# Redesigning a minibinder for an anti-sigma factor antagonist

The target is an anti-sigma factor antagonist from Actinomadura, possibly a single domain of it.

Target sequence: MSHRHLPGGVTVVSVAGEVDLRTADRLHAYLQQARRSPAEHLVLDLTDTPLLDSTGLQVLVNAHLYATAHGATIRVAALAPMVQRVFAITRLDAHIGVHPTVEDALLAALTGRRPGGGSDDGNGLGGNTAHGESA

Starting binder: HYLYEYLYKLYDFVKRYAKRVLKERKDADEEQRKFVENELEKAKKFLDEAAKTGSKKKIKKFKNILILVAFIIPDNPQELVKIILA

This is the structural model for those sequences.
Amino acid sequence: MSHRHLPGGVTVVSVAGEVDLRTADRLHAYLQQARRSPAEHLVLDLTDTPLLDSTGLQVLVNAHLYATAHGATIRVAALAPMVQRVFAITRLDAHIGVHPTVEDALLAALTGRRPGGGSDDGNGLGGNTAHGESA
Amino acid sequence: HYLYEYLYKLYDFVKRYAKRVLKERKDADEEQRKFVENELEKAKKFLDEAAKTGSKKKIKKFKNILILVAFIIPDNPQELVKIILA
């Protein structure tokens, strides 16, 4: 696992391999340390994550609860078809933003767009104020 | 003594609530029902093990499952999550 800190209070975490009983505790610990602060937005790049089971989902739900408690979000990007299906079955896509690409997820995090929102227009920074991302 | 009575009542409450919501939800499919049933079965096993051994780790695993179920079942999970975390 690796991470990269970006301007605007966003951290991208790249997860490689399956997230299951064997790996879920490591992912949980990694997400806790990767944040620069409690209010840090997370984007998980799941490009190389072919499977995510219920223990992996528990990690994501806990990360979502933590982020929400501190005015931040967690988003996931580049889901394999099986992972996308698991998010749909559990309805986590209504709470955690699911995006085709890391770039889409970053744009959503920086604009303060709600996860699972009705609009997917993906427009740029037009209309944003200097402090619009905190809300 | 009081802790495990509370945890078993919490389990029963979440299970009954999940059963009712999934029965009423027109868009719930068989796969979602099976997922929830399997998770609640795992939670019951962790609770039973915790009751026998006093394991705090097993209580945490139990509660983590109930929190996941809370995101599947209601449209707004916050109230149920608060109950579970209390």

All structures here are computed, and every effect on binding is a judgment drawn from a predicted interface, not a measurement.

## Helix 3 and the loop that follows it

Trial 1, I65T/D75W, is predicted to impair binding severely. Binder T65 gains a hydrogen bond to target Q58, which the isoleucine only grazed. However, the binder's loop residue D75 formed a salt bridge with target R91, and the tryptophan finds no lasting partner. Binder D29 also loses its salt bridge to target R85, so lost charge pairing may outweigh the new bond. The starting design remains the incumbent, the design that each trial modifies and that only a higher-ranking variant replaces.

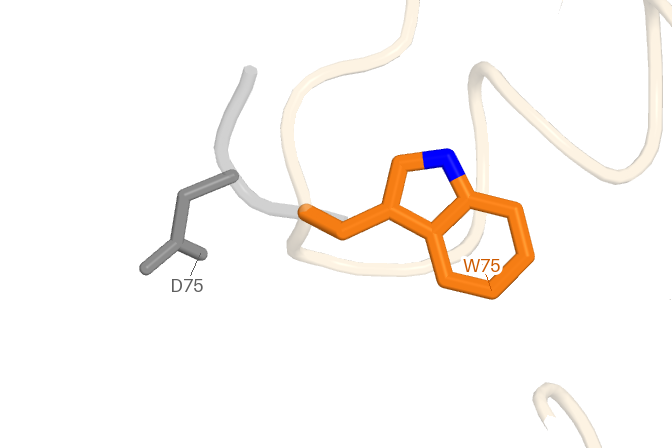
D75W with the old binder laid onto the new pose, old side chain gray and new orange; target residues, blue in these close-ups, are too distant to appear. Dashes in these pictures mark polar contacts in a single prediction; the discussion ignores those that don't recur across predictions.

In trial 2, Y2I/P74E ranks higher and becomes the incumbent. Binder position 2, in helix 1, makes no consistent target contact with either side chain. In the loop, P74 brushed target R91, and E74 brushes target H95 instead. Such faint contacts do not explain the gain.

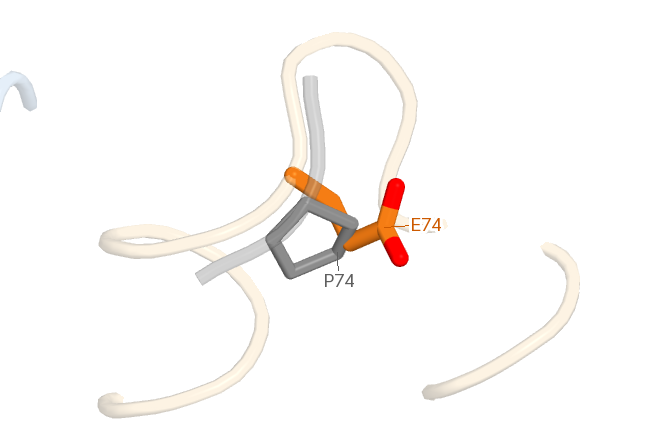
P74E, with no target residue near enough to draw.

## Helices 2 and 3 against the target's S54 to L65 stretch

Trial 3 makes E39D/L68V, and predicted binding is much weaker. Binder D39, in helix 2, keeps the hydrogen bond to target S54, and V68, in helix 3, still lies against target L57 and Q58. New contacts even appear, including a salt bridge from binder K61 to target D25. The contacts leave the loss unexplained, though both side chains are a carbon shorter and may fit their partners less well.

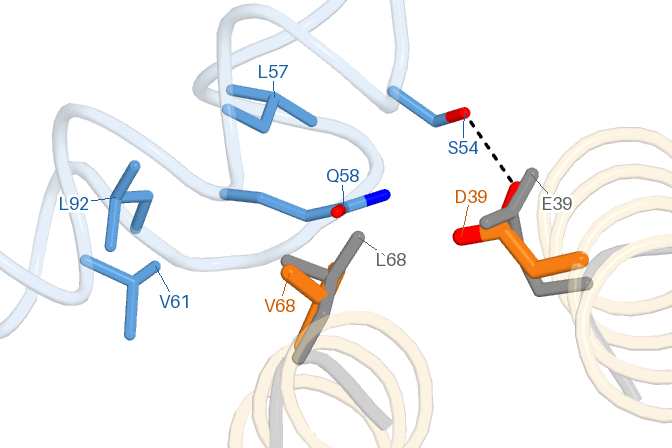
L68V and E39D beside target S54, L57, Q58, V61 and L92.

With E31W/L68S, trial 4 ranks far lower, and the complex cannot be modelled reliably. In the incumbent, binder E31 in helix 2 pairs with target R85 and rests on target I89, while L68 covers target L57 and Q58. Tryptophan cannot supply the charge, and serine offers almost no nonpolar surface. Either change could be responsible.

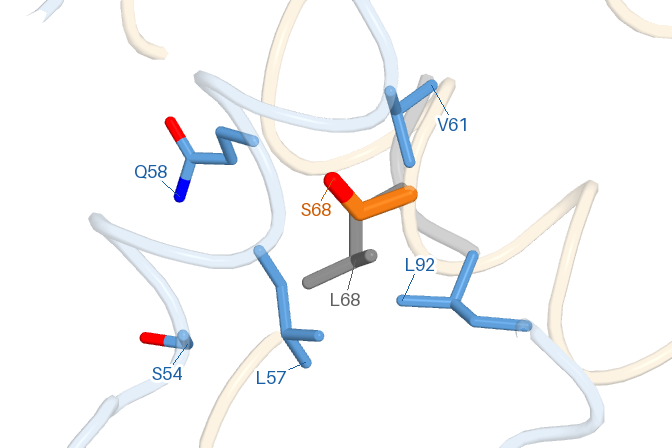
L68S with target S54, L57, Q58, V61 and L92.

Trial 5, F35M/K42Y, is predicted to diminish binding sharply. Both binder positions lie in helix 2. The F35 ring sat against target I89 and T90, whereas methionine retains only T90. Y42 exchanges a glancing contact with target S54 for one with target L21. A broad, rigid ring plausibly covers this patch better than a flexible chain, although the tyrosine may share the blame.

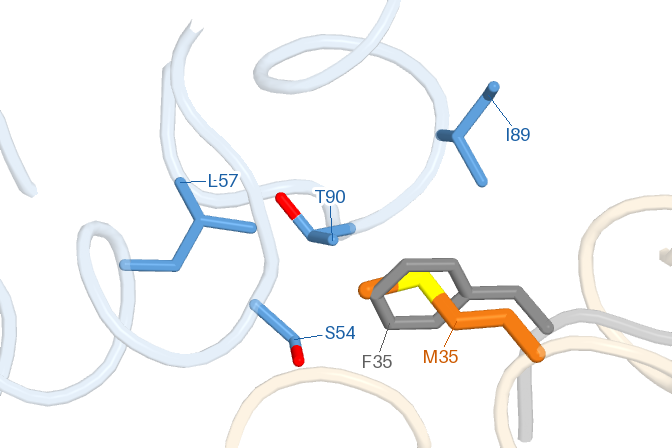
F35M near target S54, L57, I89 and T90.

Predicted binding is far weaker for trial 6, L68A/F71L, which yields no trustworthy arrangement of the two chains. Binder F71 in helix 3 had nestled among target V61, H64, L65, L92 and H95, a pocket of aliphatic side chains and histidine rings well suited to phenylalanine. Shrinking it together with L68, one turn away, probably removes too much buried nonpolar surface.

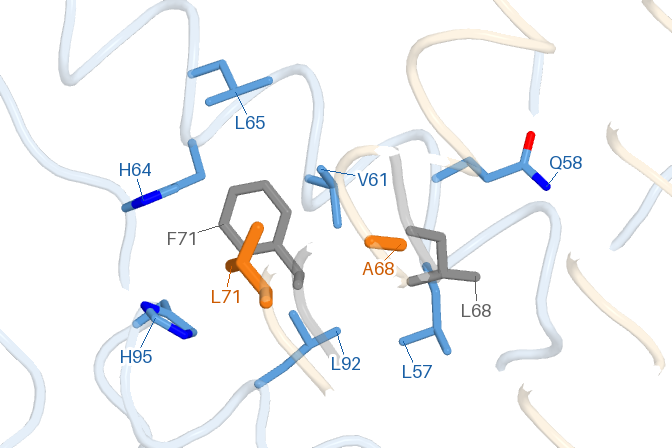
F71L and L68A among target L57, Q58, V61, H64, L65, L92 and H95.

## The edge around target R91

Trial 7, Q32M/K44R, is predicted to improve binding, and both substitutions are carried forward. In helix 2, binder Q32 hydrogen-bonded to the backbone of target I89. Methionine instead lies along target R91, whose long aliphatic stem can accommodate a nonpolar neighbor. Backbone hydrogen bonds appear from binder D27 to target R91 and from binder F71 to target H95. Binder I72 takes over the contact with target L92 from F71, and the binder's D75 salt bridge disappears. Position 44 stays out of contact, so M32 is the likelier cause, though it is not tested alone.

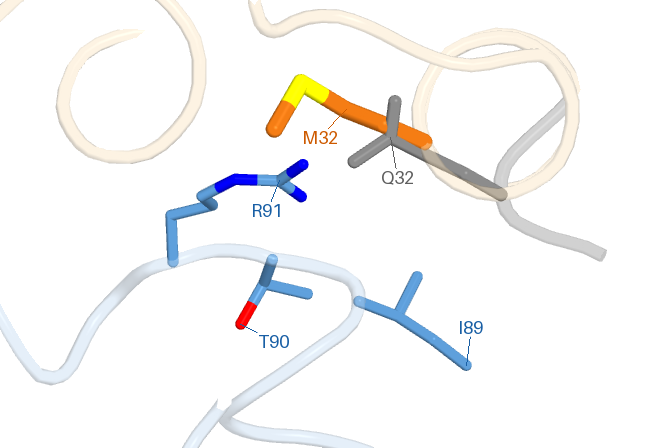
Q32M next to target I89, T90 and R91.

Y4F/D29T, in trial 8, leaves predicted binding about the same and is not kept. Binder position 4 is away from the interface. Binder loop residue D29, by now paired with target R91, gives up that salt bridge on becoming threonine. The binder's D27 bond to R91 and its I72 contact with target L92 also go. These contacts appear dispensable here, perhaps because water competes well for polar groups at an exposed edge.

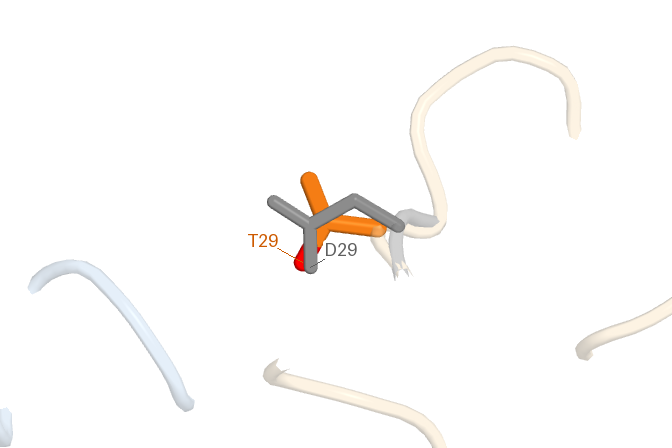
D29T with the old binder laid onto the new pose and no target residue within drawing range.

## Along helix 3, from target D25 to H95

Trial 9 introduces N64H/I65R/Q78E and ranks much lower. Binder N64 had a hydrogen bond to target N62, while histidine only skims N62 and Q58. Binder R65 reaches well beyond the isoleucine, bonding to target S54 and T55 and leaning on Q58. Position 78, in helix 4, has no regular partner either way. Losing the N62 bond or accommodating a bulky arginine may be costly, and the added hydrogen bonds do not rescue the design.

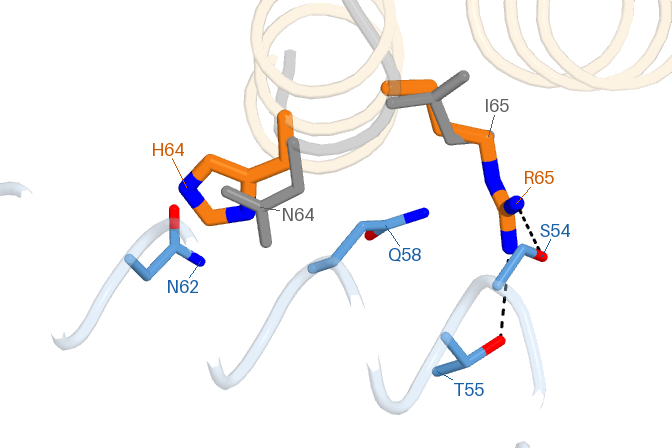
I65R and N64H facing target S54, T55, Q58 and N62.

For trial 10, K61L/N64L, predicted binding is again much weaker. Binder K61 was just within reach of target D25, and leucine loses both the contact and the complementary charge. Binder L64 rests against target Q58 but cannot hydrogen-bond to N62. Both replacements of N64 forfeit that bond, suggesting that a small amide suits this polar spot.

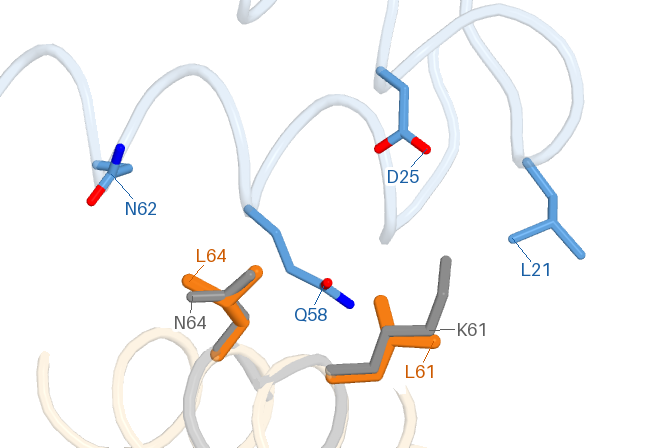
N64L and K61L with target L21, D25, Q58 and N62.

Trial 11, F71H/N76I/P77Q, is predicted to impair binding greatly, and no dependable pose emerges. In the incumbent, binder F71 fills the pocket at target V61, H64, L65 and H95, P77 sits against H95, and N76 has no stable contact. Histidine is smaller and more polar than phenylalanine, so it probably suits the pocket poorly. Removing the proline may also loosen the binder's loop.

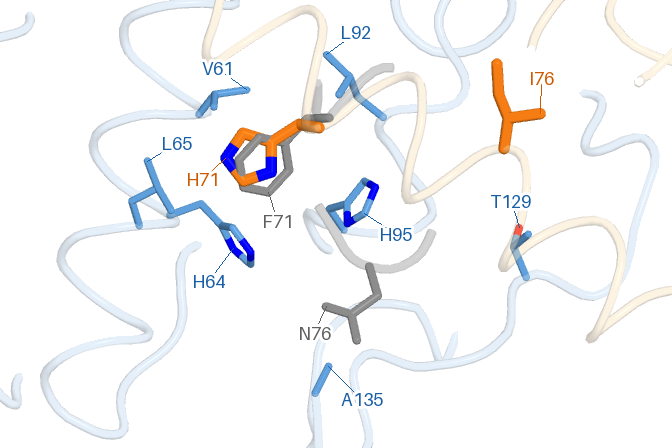
F71H and N76I laid onto the earlier design's pose, with target residues including V61, H64, L65, L92 and H95.

The I65V/L68R pair of trial 12 ranks far below the incumbent. Binder V65 loses a marginal contact with target Q58. Binder R68 hydrogen-bonds to Q58 but abandons the leucine's packing against target L57. The binder shifts, gaining contacts at target R91 while its E39 and K42 lose their hydrogen bonds to target S54. Together with the valine, serine and alanine variants, this suggests that position 68 needs both leucine's size and its nonpolar character.

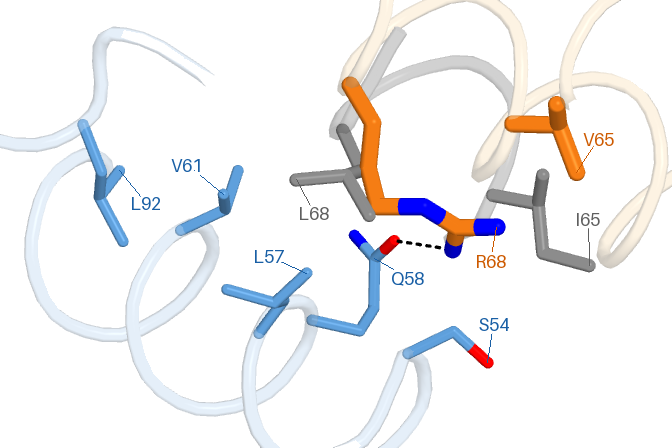
L68R and I65V near target S54, L57, Q58, V61 and L92.

Trial 13, I72F/E74D, is predicted to diminish binding substantially. Binder F72 touches target T90 and L92, just as the isoleucine did, but the shorter D74 loses the backbone hydrogen bond that E74 made with target H95. Binder M32 comes away from target R91 and F35 from target I89, although the D75 salt bridge returns. The larger ring may be wedging helix 2 off the target.

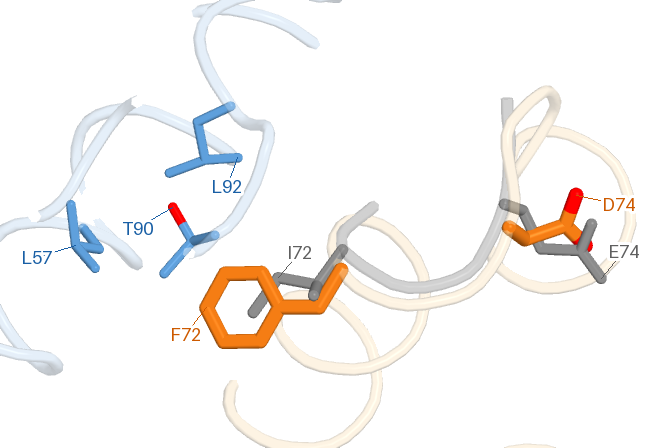
I72F and E74D with target L57, T90 and L92.

## The flank at target L21, D25 and N62

Trial 14, K60R/K61R/L85R, is predicted to boost binding and supplies the new incumbent. Where binder K61 scarcely reached target D25, arginine forms a salt bridge and lays its side chain against target L21. In helix 4, binder L85 had no regular partner, but arginine there hydrogen-bonds to target N62. Binder R60, like the lysine, stays clear of the target, and binder L68 adds a contact with target S54. Arginine's reach and multiple hydrogen-bond donors plausibly suit this flank, though the credit cannot be divided among the substitutions.

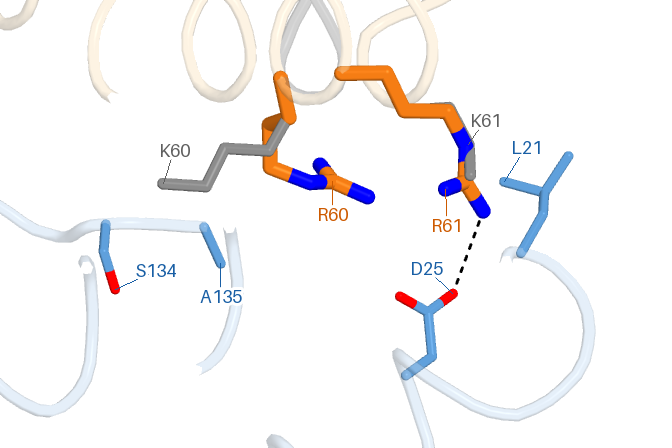
K61R and K60R with the old binder laid onto the new pose, showing target L21, D25, S134 and A135.

## The binder's outer surface and the aromatic contacts

Trial 15, Y4F/K52R, ranks about level with the incumbent, which stays. Neither binder position, in helices 1 and 2 respectively, engages the target before or after. Little change is what one would expect of conservative substitutions outside the interface.

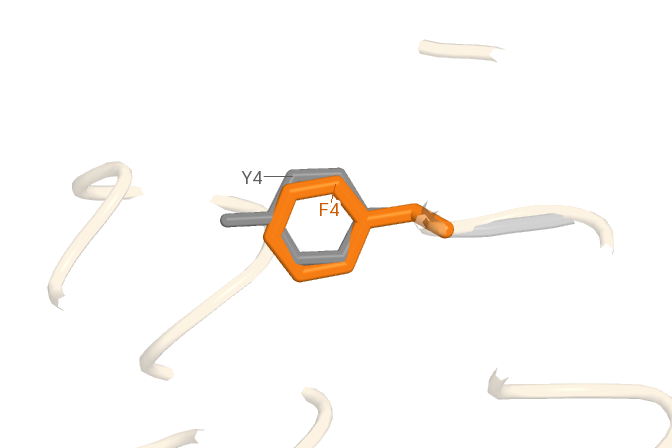
Y4F with the old binder laid onto the new pose; no target residue lies close enough to show.

In trial 16, L68Q/F71L/I72L gives much weaker predicted binding and no credible placement of the binder. These binder residues had formed a continuous nonpolar face, with L68 against target S54, L57 and Q58, F71 in its pocket, and I72 against target T90. The substitutions add polarity, remove a ring and move a branch point all at once, probably spoiling the fit.

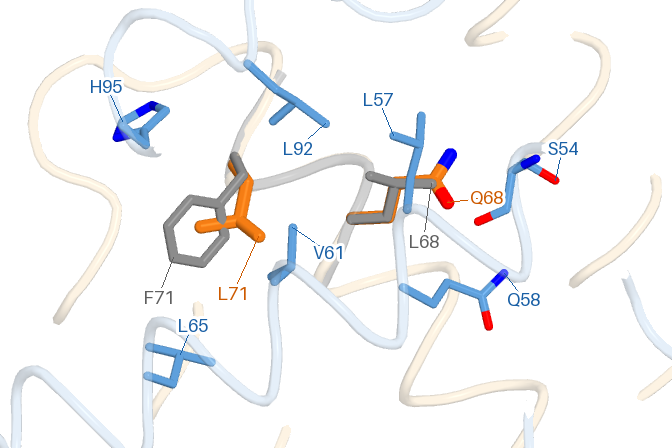
F71L and L68Q laid onto the earlier design's pose, with target S54, L57, Q58, V61, L65, L92 and H95.

Trial 17, A28S/F35N/F71Y, is predicted to impair binding heavily. Binder F35 spanned target S54, V86, I89 and T90, whereas asparagine merely grazes I89. Binder Y71 still occupies the pocket and adds target L92, but lacks the backbone bond to H95. Binder S28 loses a faint contact with target R91, and both hydrogen bonds to target N62 vanish. As with methionine, losing the ring at position 35 is a likely cause, so the tyrosine cannot be judged separately.

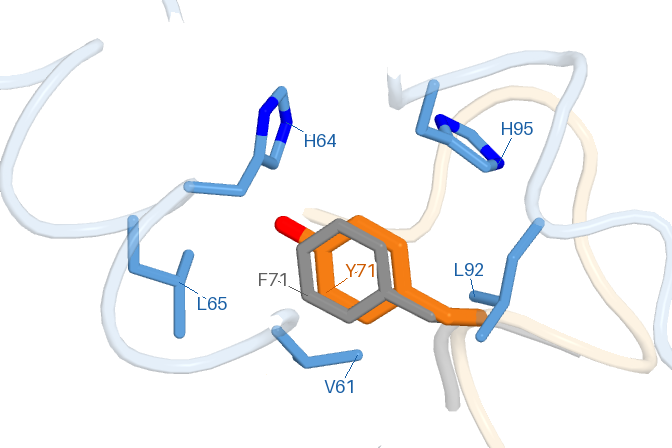
F71Y among target V61, H64, L65, L92 and H95.

Trial 18, E41K/F46Y, makes no appreciable difference to predicted binding and is not adopted. In helix 2, binder position 41 remains out of contact despite the charge reversal, and Y46 just reaches target L21, which the phenylalanine did not. Binder R85 loses its hydrogen bond to target N62 without evident cost, hinting that this bond is a minor contributor.

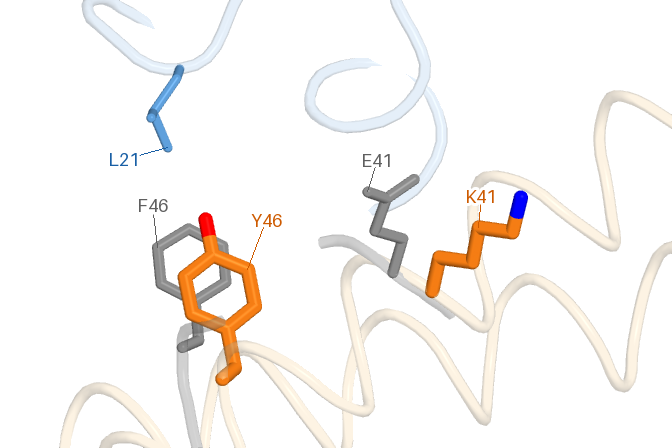
F46Y and E41K, with target L21.

## The interface as a whole

The best design is that of trial 14, carrying Y2I/Q32M/K44R/K60R/K61R/P74E/L85R. It ranks far higher than the starting binder, and its interface is predicted with confidence.

Final binder: HILYEYLYKLYDFVKRYAKRVLKERKDADEEMRKFVENELEKARKFLDEAAKTGSKKKIRRFKNILILVAFIIEDNPQELVKIIRA

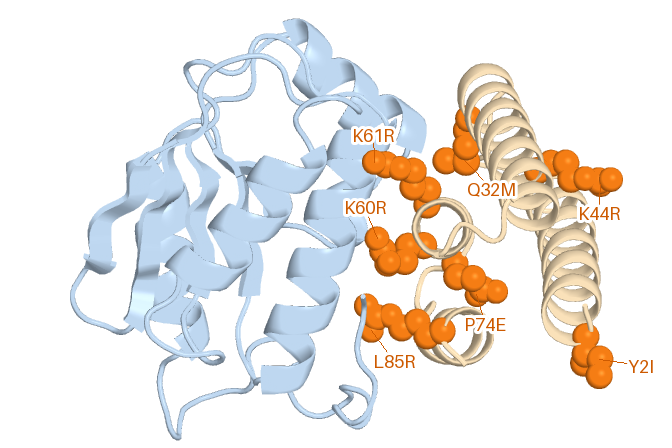
The final complex, with the target pale blue, the binder pale orange and the side chains that differ from the start as orange spheres.

The predictions favor a closely fitted nonpolar core. Binder position 71 is best served by phenylalanine in the pocket of target V61, H64, L65 and H95, and position 68 by leucine over target S54, L57 and Q58. They also favor phenylalanine at binder 35, across target V86, I89 and T90, and isoleucine at binder 72, against T90. Every variant that alters one of these residues ranks far lower, although each carries other substitutions too.

Around that core, the predictions favor arginine at binder 61 for target D25 and L21, asparagine at 64 for target N62, and methionine at 32 along target R91. The favored design also has glutamates at binder 31, 39 and 74, meeting target R85, S54 and H95 respectively. The binder's D29 salt bridge and R85 hydrogen bond look more negotiable. The changes to avoid are those that shrink the core side chains, make them polar or charged, enlarge position 72, or give up nonpolar packing for an extra hydrogen bond.